Client: A lysine on one helix of Escherichia coli CutA, the divalent-cation tolerance protein, stands out in a site otherwise rich in acidic residues. How does this antibody Fv meet it?

Target sequence: MLDEKSSNTASVVVLCTAPDEATAQDLAAKVLAEKLAACATLIPGATSLYYWEGKLEQEYEVQMILKTTVSHQQALLECLKSHHPYQTPELLVLPVTHGDTDYLSWLNASLR

Starting design: VH: EVTLKESGPALVKPTQTLTLTCTFSGFPLSRRSLLAGWIRQPPGKALEWLANIRYSGDKYYNPSLKNRLTISKDTSKNQVVLTMTNMDPVDTATYYCARLRVFHFDVWGQGTMVTVSS VL: DIQMTQSPSSLSASVGDRVTITCLASEDIRHDLAWYQQKPGKAPKLLIYAAAFLRSGVPSRFSGSGSGTDYTLTISSLQPEDFATYYCQQGYSGSLTFGGGTKVEIK

Structure prediction before any mutation:
């Protein structure tokens, strides 16, 4: 019998920011076409604040939330990086410690 | 609405250097999402990609023309510039600039015809 | 660099016909494939990106498919305004390449 960990193949969420909605949609289209992510959620209206060379900078961005598995995560990160307009884009992997069984089954079934 | 317009000479003599300018309207080149490129099309022939530039300043060139091409941007003038050295009659073409999304060109200029002849 | 072989180079078809254009890449381009339509004297227009995603405003009679090295553009019911030359373009490598084009003529 497969338990939650076996059927999940350790699901992950990838965070990636894009400079605008069109770019986020293009990146999402690419990773979905490659079946590297089961879902891409795009949240416009993010404000990124950070220090650069001692100066506080403010950038407006779109937050992408991509759902995939550990087995696909490296290929997903490489695809996002190689197609991203930023030289060093945000690419963070967050493990899914628990989730609804039906949703996680769907997530795994959607991937290659 | 984003529009692009190519400008430069219509006639160039062999061996001269061609400089083409692409002016963006409705899209600031200071945006971190800027990618732009140049494509040419000889009369009656296929499209040929020339060069791309990213926001970061990273540049990519058609390998067969790499030694002849330089792409740059001027954010204060909202312009992307292509320079092509040692022009030859075979380089006669319509030259397009275009906005590059991730890997596709979604907005094109109307093109500028450049004739190379004595 | 990645070569794109587009076929046929030209075709004649009647209004209402299903038209299929193919593009073969010399190596796997992993859906980094766009299709463009160009009418005489005009700049190309983007139709499809990521092999199968329609640009907003493109009629639904246009569709794209394929994976790996083999890609296809289909016009399900050819209309008079579809008389044009069509180009594929790979974007997988940093050295972008276009196919040789397919001229679609209406009988």
């Amino acid at each position: 019998m497969l338990d939650e960990k076996s059927s999940n193949t350790a699901s992950v969420v990838v965070l990636c920011t894009a400079p605008d909605e069109a770019t986020a949609q293009d990146l999402a289209a690419k990773v979905l076409a490659e079946k590297l992510a089961a879902c891409a959620t795009l949240i416009p209206g993010a404000t990124s604040l950070y220090y650069w060379e001692g100066k506080l900078e403010q950038e407006y961005e779109v937050q992408m939330i991509l759902k995939t598995t550990v087995s696909h995560q490296q290929a997903l990160l490489e695809c996002l990086k190689s197609h991203h307009p930023y030289q060093t884009p945000e690419l963070l992997v967050l493990p899914v410690t628990h989730g609804d069984t039906d949703y996680l089954s769907w997530l795994n079934a959607s991937l290659r | 609405e984003v529009t692009l317009k190519e400008s430069g000479p219509a006639l160039v003599k062999p061996t001269q250097t061609l400089t083409l300018t692409c002016t963006f309207s409705g899209f600031p080149l200071s945006r971190r999402s800027l990618l732009a490129g140049w494509i040419r099309q000889p009369p009656g022939k296929a499209l040929e990609w020339l060069a791309n530039i990213r926001y970061s300043g990273d540049k990519y060139y058609n390998p067969s023309l790499k030694n002849r091409l330089t792409i740059s941007k001027d954010t204060s003038k909202n312009q992307v510039v292509l320079t092509m050295t040692n022009m030859d009659p075979v380089d006669t073409a319509t030259y397009y600039c275009a906005r590059l999304r991730v890997f596709h060109f979604d907005v094109w200029g109307q093109g500028t015809m450049v004739t190379v002849s004595s | 660099d990645i070569q794109m072989t587009q076929s046929p180079s030209s075709l004649s078809a009647s209004v209402g016909d299903r038209v299929t254009i193919t593009c073969l890449a010399s190596e796997d381009i992993r859906h980094d494939l766009a299709w463009y339509q160009q009418k005489p004297g005009k700049a190309p227009k983007l139709l499809i990106y990521a092999a199968a995603f329609l640009r907003s405003g493109v009629p639904s009679r246009f569709s794209g498919s394929g994976s790996g090295t083999d890609y296809t553009l289909t016009i399900s019911s050819l209309q008079p305004e579809d008389f044009a030359t069509y180009y594929c373009q790979q974007g997988y490598s940093g050295s972008l390449t276009f196919g040789g084009g397919t001229k679609v003529e209406i009988k």

Consultant: All the structures and binding effects described here come from prediction rather than measurement. Numbering runs sequentially along each chain, not by an antibody scheme.

That lysine, target Lys30, forms a salt bridge with light-chain Asp32. Nearby, light-chain Phe53 rests on target Ala29, and heavy-chain Val102 lies against target Asp26, Leu27 and His83.

Client: The first trial changes heavy-chain leucine 35 to glutamine, heavy-chain phenylalanine 103 to glutamine and light-chain arginine 30 to histidine. What happens?

Consultant: The combination is predicted to improve binding, and it becomes the working design. In CDR-H1, Gln35 only grazes target Pro85, where leucine packs. In CDR-H3, Gln103 settles against target His83, which phenylalanine hardly reaches. In CDR-L1, His30 keeps a backbone hydrogen bond to target Lys30 but gives up arginine's salt bridge to Glu34. Heavy-chain Arg101 also loses its links to target Asp20 and Thr23. These contacts do not readily explain the gain, and no single change can take the credit.

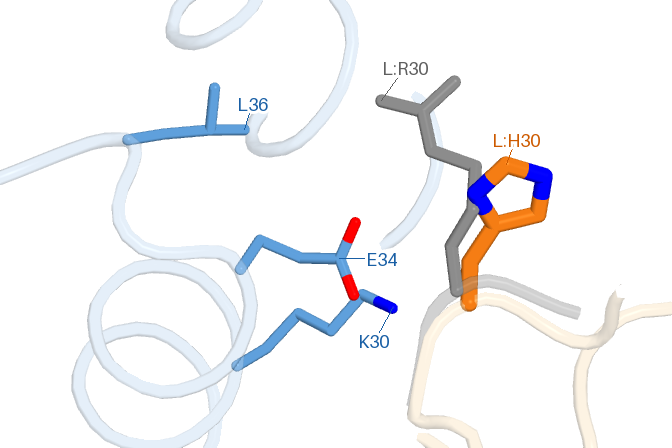
Light-chain arginine 30 to histidine, with the old side chain gray, the new one orange and target Lys30, Glu34 and Leu36 blue. The close-ups each come from a single predicted structure, whose polar contacts are dashed; the discussion ignores those that don't recur across predictions.

Client: What about heavy-chain arginine 31 to serine?

Consultant: It is predicted to be harmless but no help, so the working design stays. Neither side chain at this CDR-H1 position holds a lasting contact with the target, which may be why the charge is dispensable.

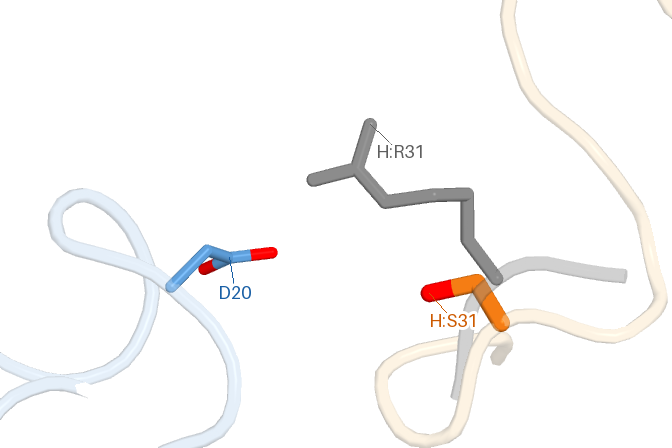
Heavy-chain arginine 31 to serine, shown with target Asp20.

Client: And light-chain histidine 30 back to arginine?

Consultant: Predicted binding is about the same, and histidine stays. Arginine keeps the backbone bond to target Lys30 and leans on Glu34, but brings its positive charge near target Arg112. Since this reversal costs nothing evident, the first trial's gain probably comes from one or both heavy-chain changes.

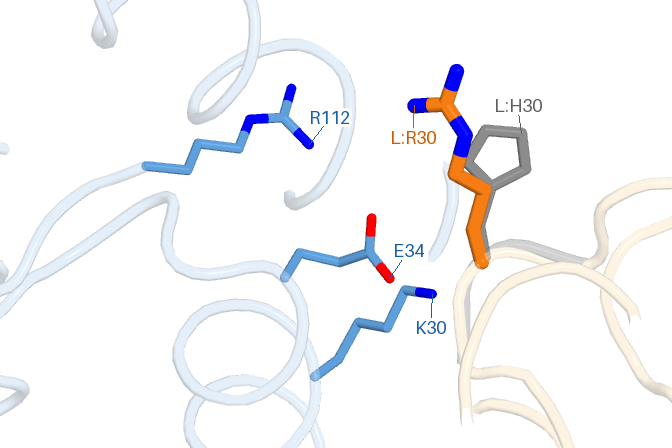
Light-chain histidine 30 to arginine, with target Lys30, Glu34 and Arg112.

Client: How does heavy-chain glutamine 103 to lysine fare?

Consultant: The change is predicted to leave binding much as it is, so it is not kept. Like glutamine, lysine lies against target His83, and it adds a hydrogen bond to the backbone of Ser82. An extra bond may bring little when it merely replaces bonds to water.

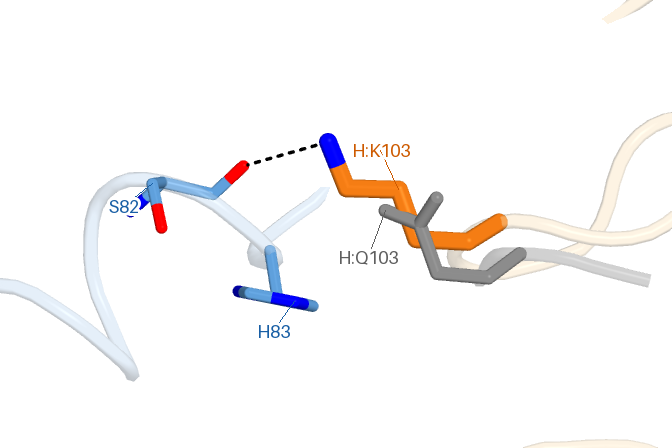
Heavy-chain glutamine 103 to lysine, beside target Ser82 and His83.

Client: What does light-chain alanine 52 to leucine do?

Consultant: It is predicted to strengthen binding, and it joins the working design. Alanine at this CDR-L2 position has no stable contact with the target, whereas leucine reaches target Ala33. A small residue on a helix leaves room for a partner to approach, and the longer nonpolar side chain probably helps by shielding that surface from water.

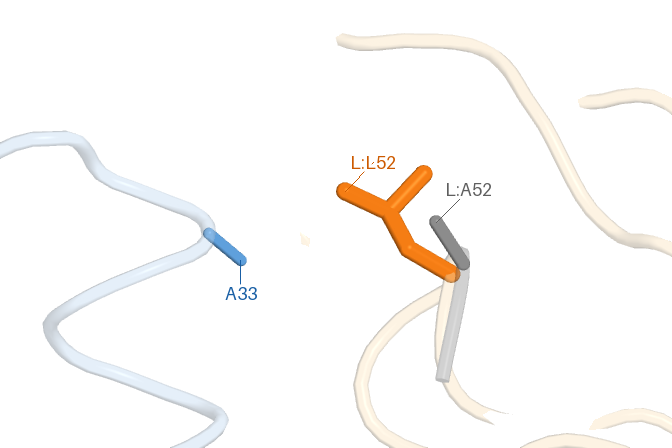
Light-chain alanine 52 to leucine, with target Ala33.

Client: Suppose the heavy chain changes glutamine 35 to glycine, serine 56 to glycine and glutamine 103 to leucine.

Consultant: Together they are predicted to weaken binding, and none is carried forward. Gly35 loses a faint contact with target Pro85, and Gly56, in CDR-H2, loses one with target Gln87. Leu103 brushes target His83, as glutamine now does in the working design. Heavy-chain Arg32 and Ser33 also trade some of their partners. The glycines may loosen the loops, but this trial cannot separate the changes.

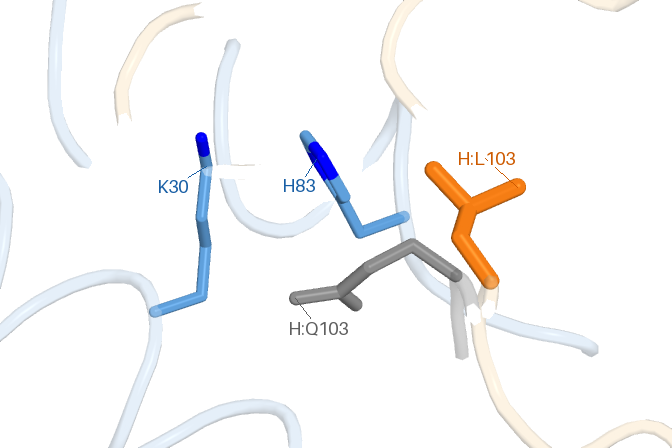
Heavy-chain glutamine 103 to leucine, with target Lys30 and His83.

Client: With light-chain Leu52 in place, what comes of heavy-chain arginine 31 to serine?

Consultant: Again it is predicted to be harmless, with no gain, and arginine remains. As before, neither residue engages the target consistently.

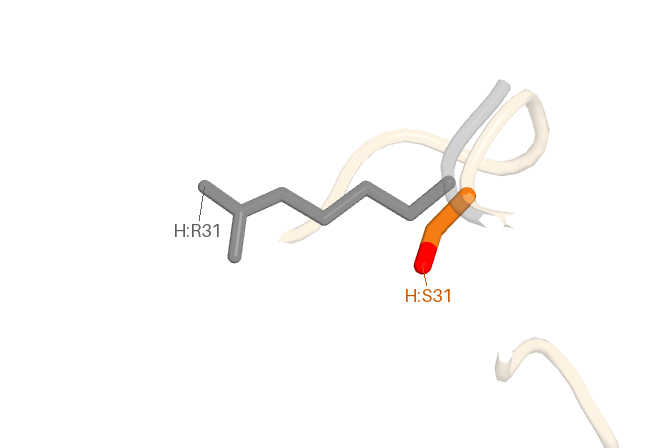
Heavy-chain arginine 31 to serine, with no target residue near enough to draw.

Client: And heavy-chain aspartate 58 to asparagine?

Consultant: That is predicted to impair binding, so aspartate stays. This CDR-H2 residue only skims target Gln87, and asparagine loses even that. Meanwhile heavy-chain Arg32 shifts its packing from target Glu59 and Tyr86 to Pro19 and Asp20. Aspartate and asparagine have nearly the same shape, so the charge or hydrogen-bonding pattern may help position the neighboring loop.

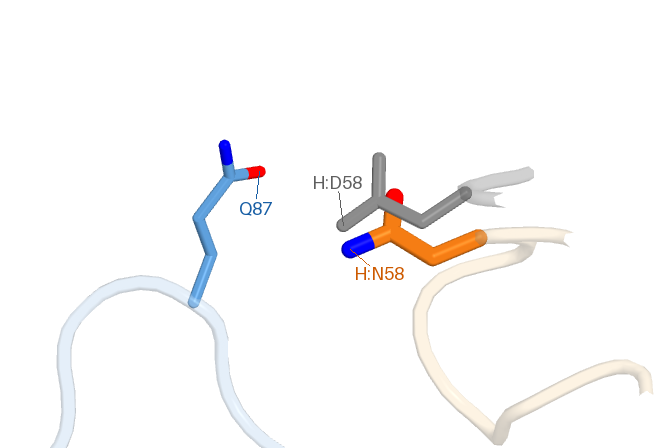
Heavy-chain aspartate 58 to asparagine, near target Gln87.

Client: What about heavy-chain aspartate 58 to threonine, light-chain histidine 30 to aspartate and light-chain aspartate 32 to tryptophan?

Consultant: This set is predicted to be very harmful and is dropped. No reliable bound arrangement emerges, so only the old contacts offer clues. Light-chain Asp32 pairs with target Lys30 and hydrogen-bonds to His83, a role that bulky, neutral tryptophan is unlikely to fill. Light-chain His30 now hydrogen-bonds to target Glu34, which could repel an aspartate. Heavy-chain Asp58, at the edge of target Gln87, already looks sensitive. Any of these could contribute.

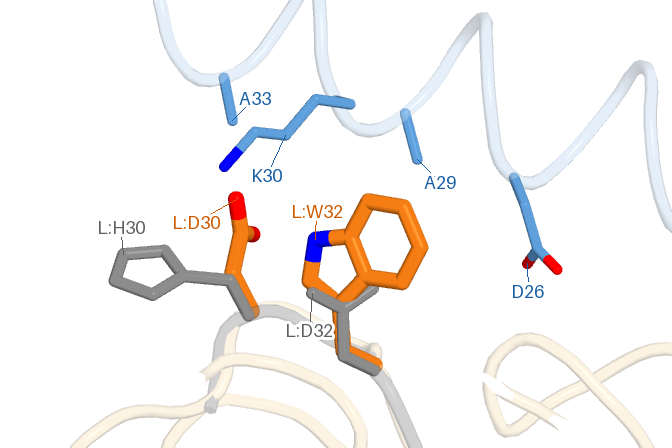
Light-chain aspartate 32 to tryptophan and histidine 30 to aspartate, with the old binder laid onto the new pose beside target Asp26, Ala29, Lys30 and Ala33.

Client: How does heavy-chain valine 102 to histidine turn out?

Consultant: It is predicted to weaken binding greatly, and valine is retained. Valine in CDR-H3 nestles among target Asp26, Leu27 and His83, while the histidine variant cannot be placed on the target with confidence. A larger, more polar ring probably fits poorly in a space suited to a compact hydrophobic group.

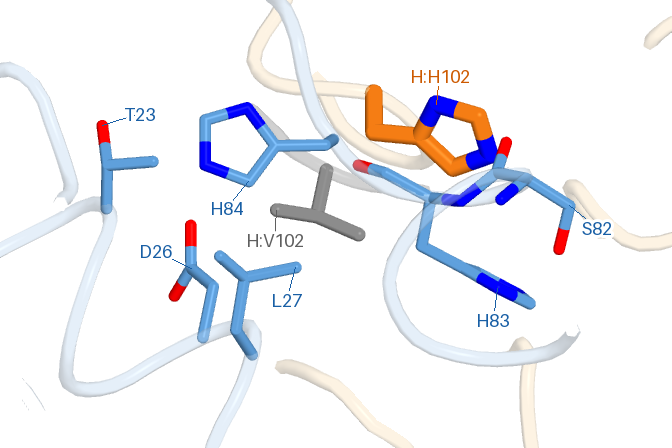
Heavy-chain valine 102 to histidine, among target residues including Asp26, Leu27 and His83.

Client: What does light-chain histidine 30 to arginine do in the current working design?

Consultant: It is predicted to make little difference to binding, so histidine stays. Arginine replaces the hydrogen bond to target Glu34 with packing and a salt bridge. Both residues keep the backbone bond to target Lys30, and either way of meeting the glutamate seems adequate.

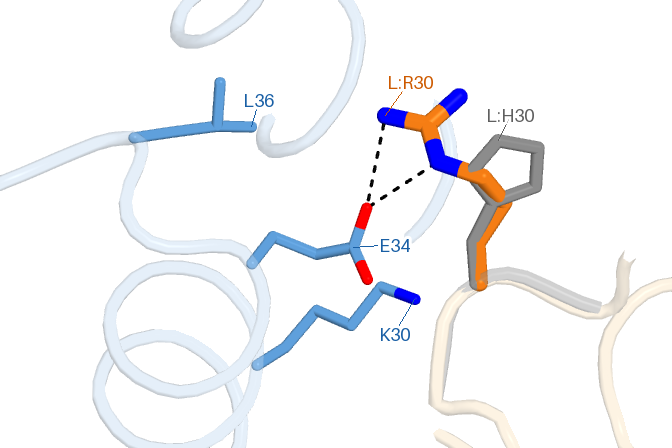
Light-chain histidine 30 to arginine, with target Lys30, Glu34 and Leu36.

Client: And heavy-chain leucine 34 to phenylalanine?

Consultant: This change is predicted to be slightly helpful, and it enters the working design. Neither residue at this CDR-H1 position keeps contact with the target, so the interface does not explain the result. The ring might support the loop from within the antibody.

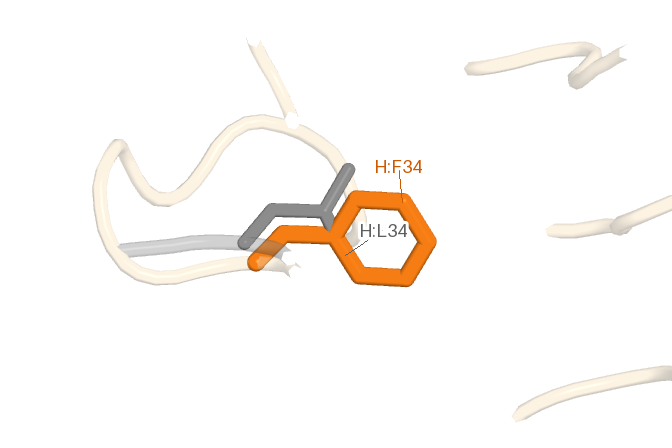
Heavy-chain leucine 34 to phenylalanine, with no target residue close enough to show.

Client: What follows from light-chain phenylalanine 53 to isoleucine?

Consultant: It is predicted to impair binding severely, so phenylalanine stays. The CDR-L2 ring lies against target Ala29, whereas isoleucine scarcely reaches Ala29 or Ala33. Light-chain His31, Asp32 and Tyr49 also lose their packing against target Ala33, Lys30 and Ala29, respectively. The broad, flat ring seems to help seat the light chain along this helix in a way that a branched hydrophobic side chain does not.

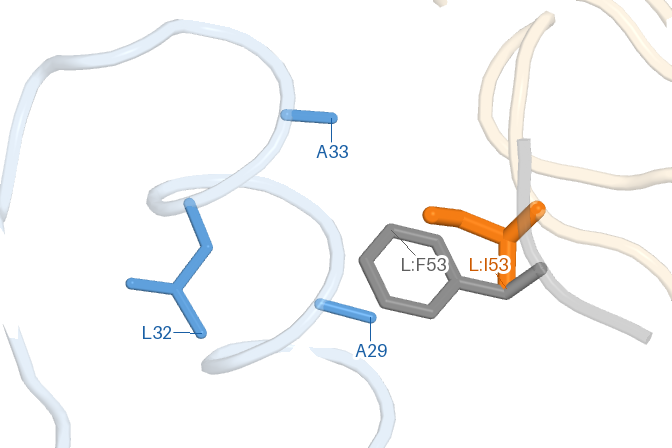
Light-chain phenylalanine 53 to isoleucine, with target Ala29, Leu32 and Ala33.

Client: What about heavy-chain glutamine 103 to leucine by itself?

Consultant: Alone, it is predicted to be harmless, though no better, and glutamine remains. Both make only glancing contact with target His83. This suggests that the earlier loss in the trial containing Leu103 owes more to one or both glycines.

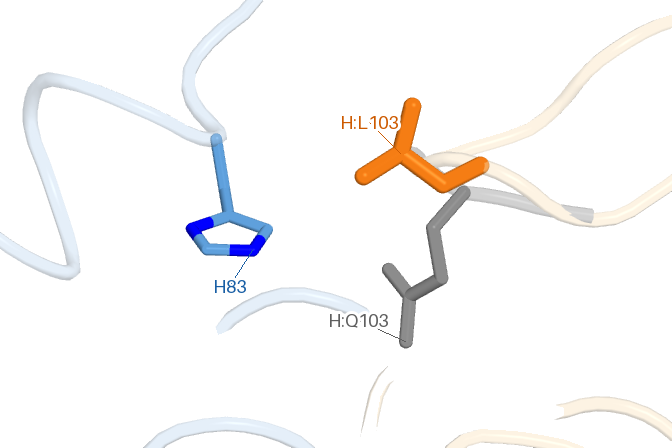
Heavy-chain glutamine 103 to leucine, beside target His83.

Client: And heavy-chain arginine 32 to alanine?

Consultant: Binding is predicted to stay about level, and the working design keeps arginine. This CDR-H1 residue forms salt bridges with target Glu59 and Glu61 and a hydrogen bond with Tyr86, while alanine merely grazes target Pro85 and Tyr86. Heavy-chain Arg31 gains a salt bridge to target Asp20, which may compensate. A well-connected side chain is not necessarily an essential one.

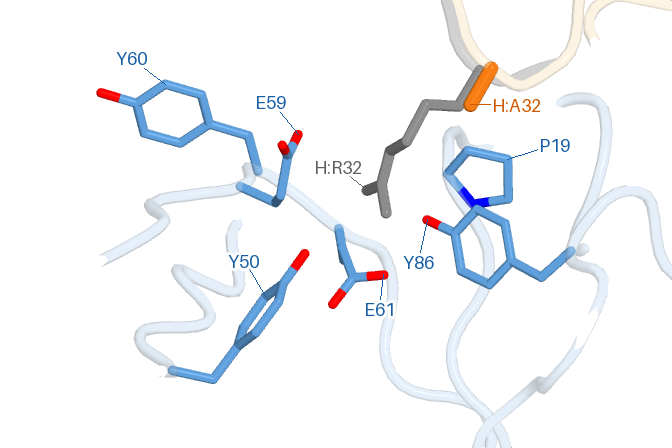
Heavy-chain arginine 32 to alanine, with target residues including Glu59, Glu61 and Tyr86.

Client: Which design ranks highest overall?

Consultant: The one carrying heavy-chain Phe34, Gln35 and Gln103 with light-chain His30 and Leu52. It is predicted to bind far better than the starting design, with moderate confidence in the modelled interface.

Final design: VH: EVTLKESGPALVKPTQTLTLTCTFSGFPLSRRSFQAGWIRQPPGKALEWLANIRYSGDKYYNPSLKNRLTISKDTSKNQVVLTMTNMDPVDTATYYCARLRVQHFDVWGQGTMVTVSS VL: DIQMTQSPSSLSASVGDRVTITCLASEDIHHDLAWYQQKPGKAPKLLIYAALFLRSGVPSRFSGSGSGTDYTLTISSLQPEDFATYYCQQGYSGSLTFGGGTKVEIK

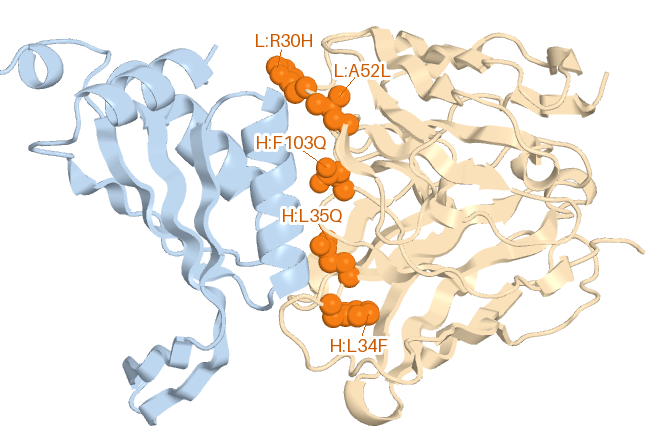
The whole final complex, with the target pale blue, the binder pale orange and the side chains that differ from the start as orange spheres.

Client: So what does this target want from a binder?

Consultant: The predictions favor close nonpolar packing on its helical face: an aromatic ring at light-chain 53 over target Ala29, leucine at light-chain 52 against target Ala33, and compact valine at heavy-chain 102 beside target Leu27 and His83. They also favor aspartate at heavy-chain 58 and, slightly, phenylalanine at heavy-chain 34, both perhaps acting indirectly. Light-chain Asp32 opposite target Lys30 looks worth keeping, although no trial isolates it.

There is more freedom at heavy-chain 31, 32 and 103, and light-chain 30 accepts histidine or arginine. The predictions argue against histidine at heavy-chain 102, isoleucine at light-chain 53 and asparagine at heavy-chain 58. Less certainly, because those changes come in groups, they also discourage glycines at heavy-chain 35 and 56, an acid facing target Glu34, and a bulky replacement for light-chain Asp32.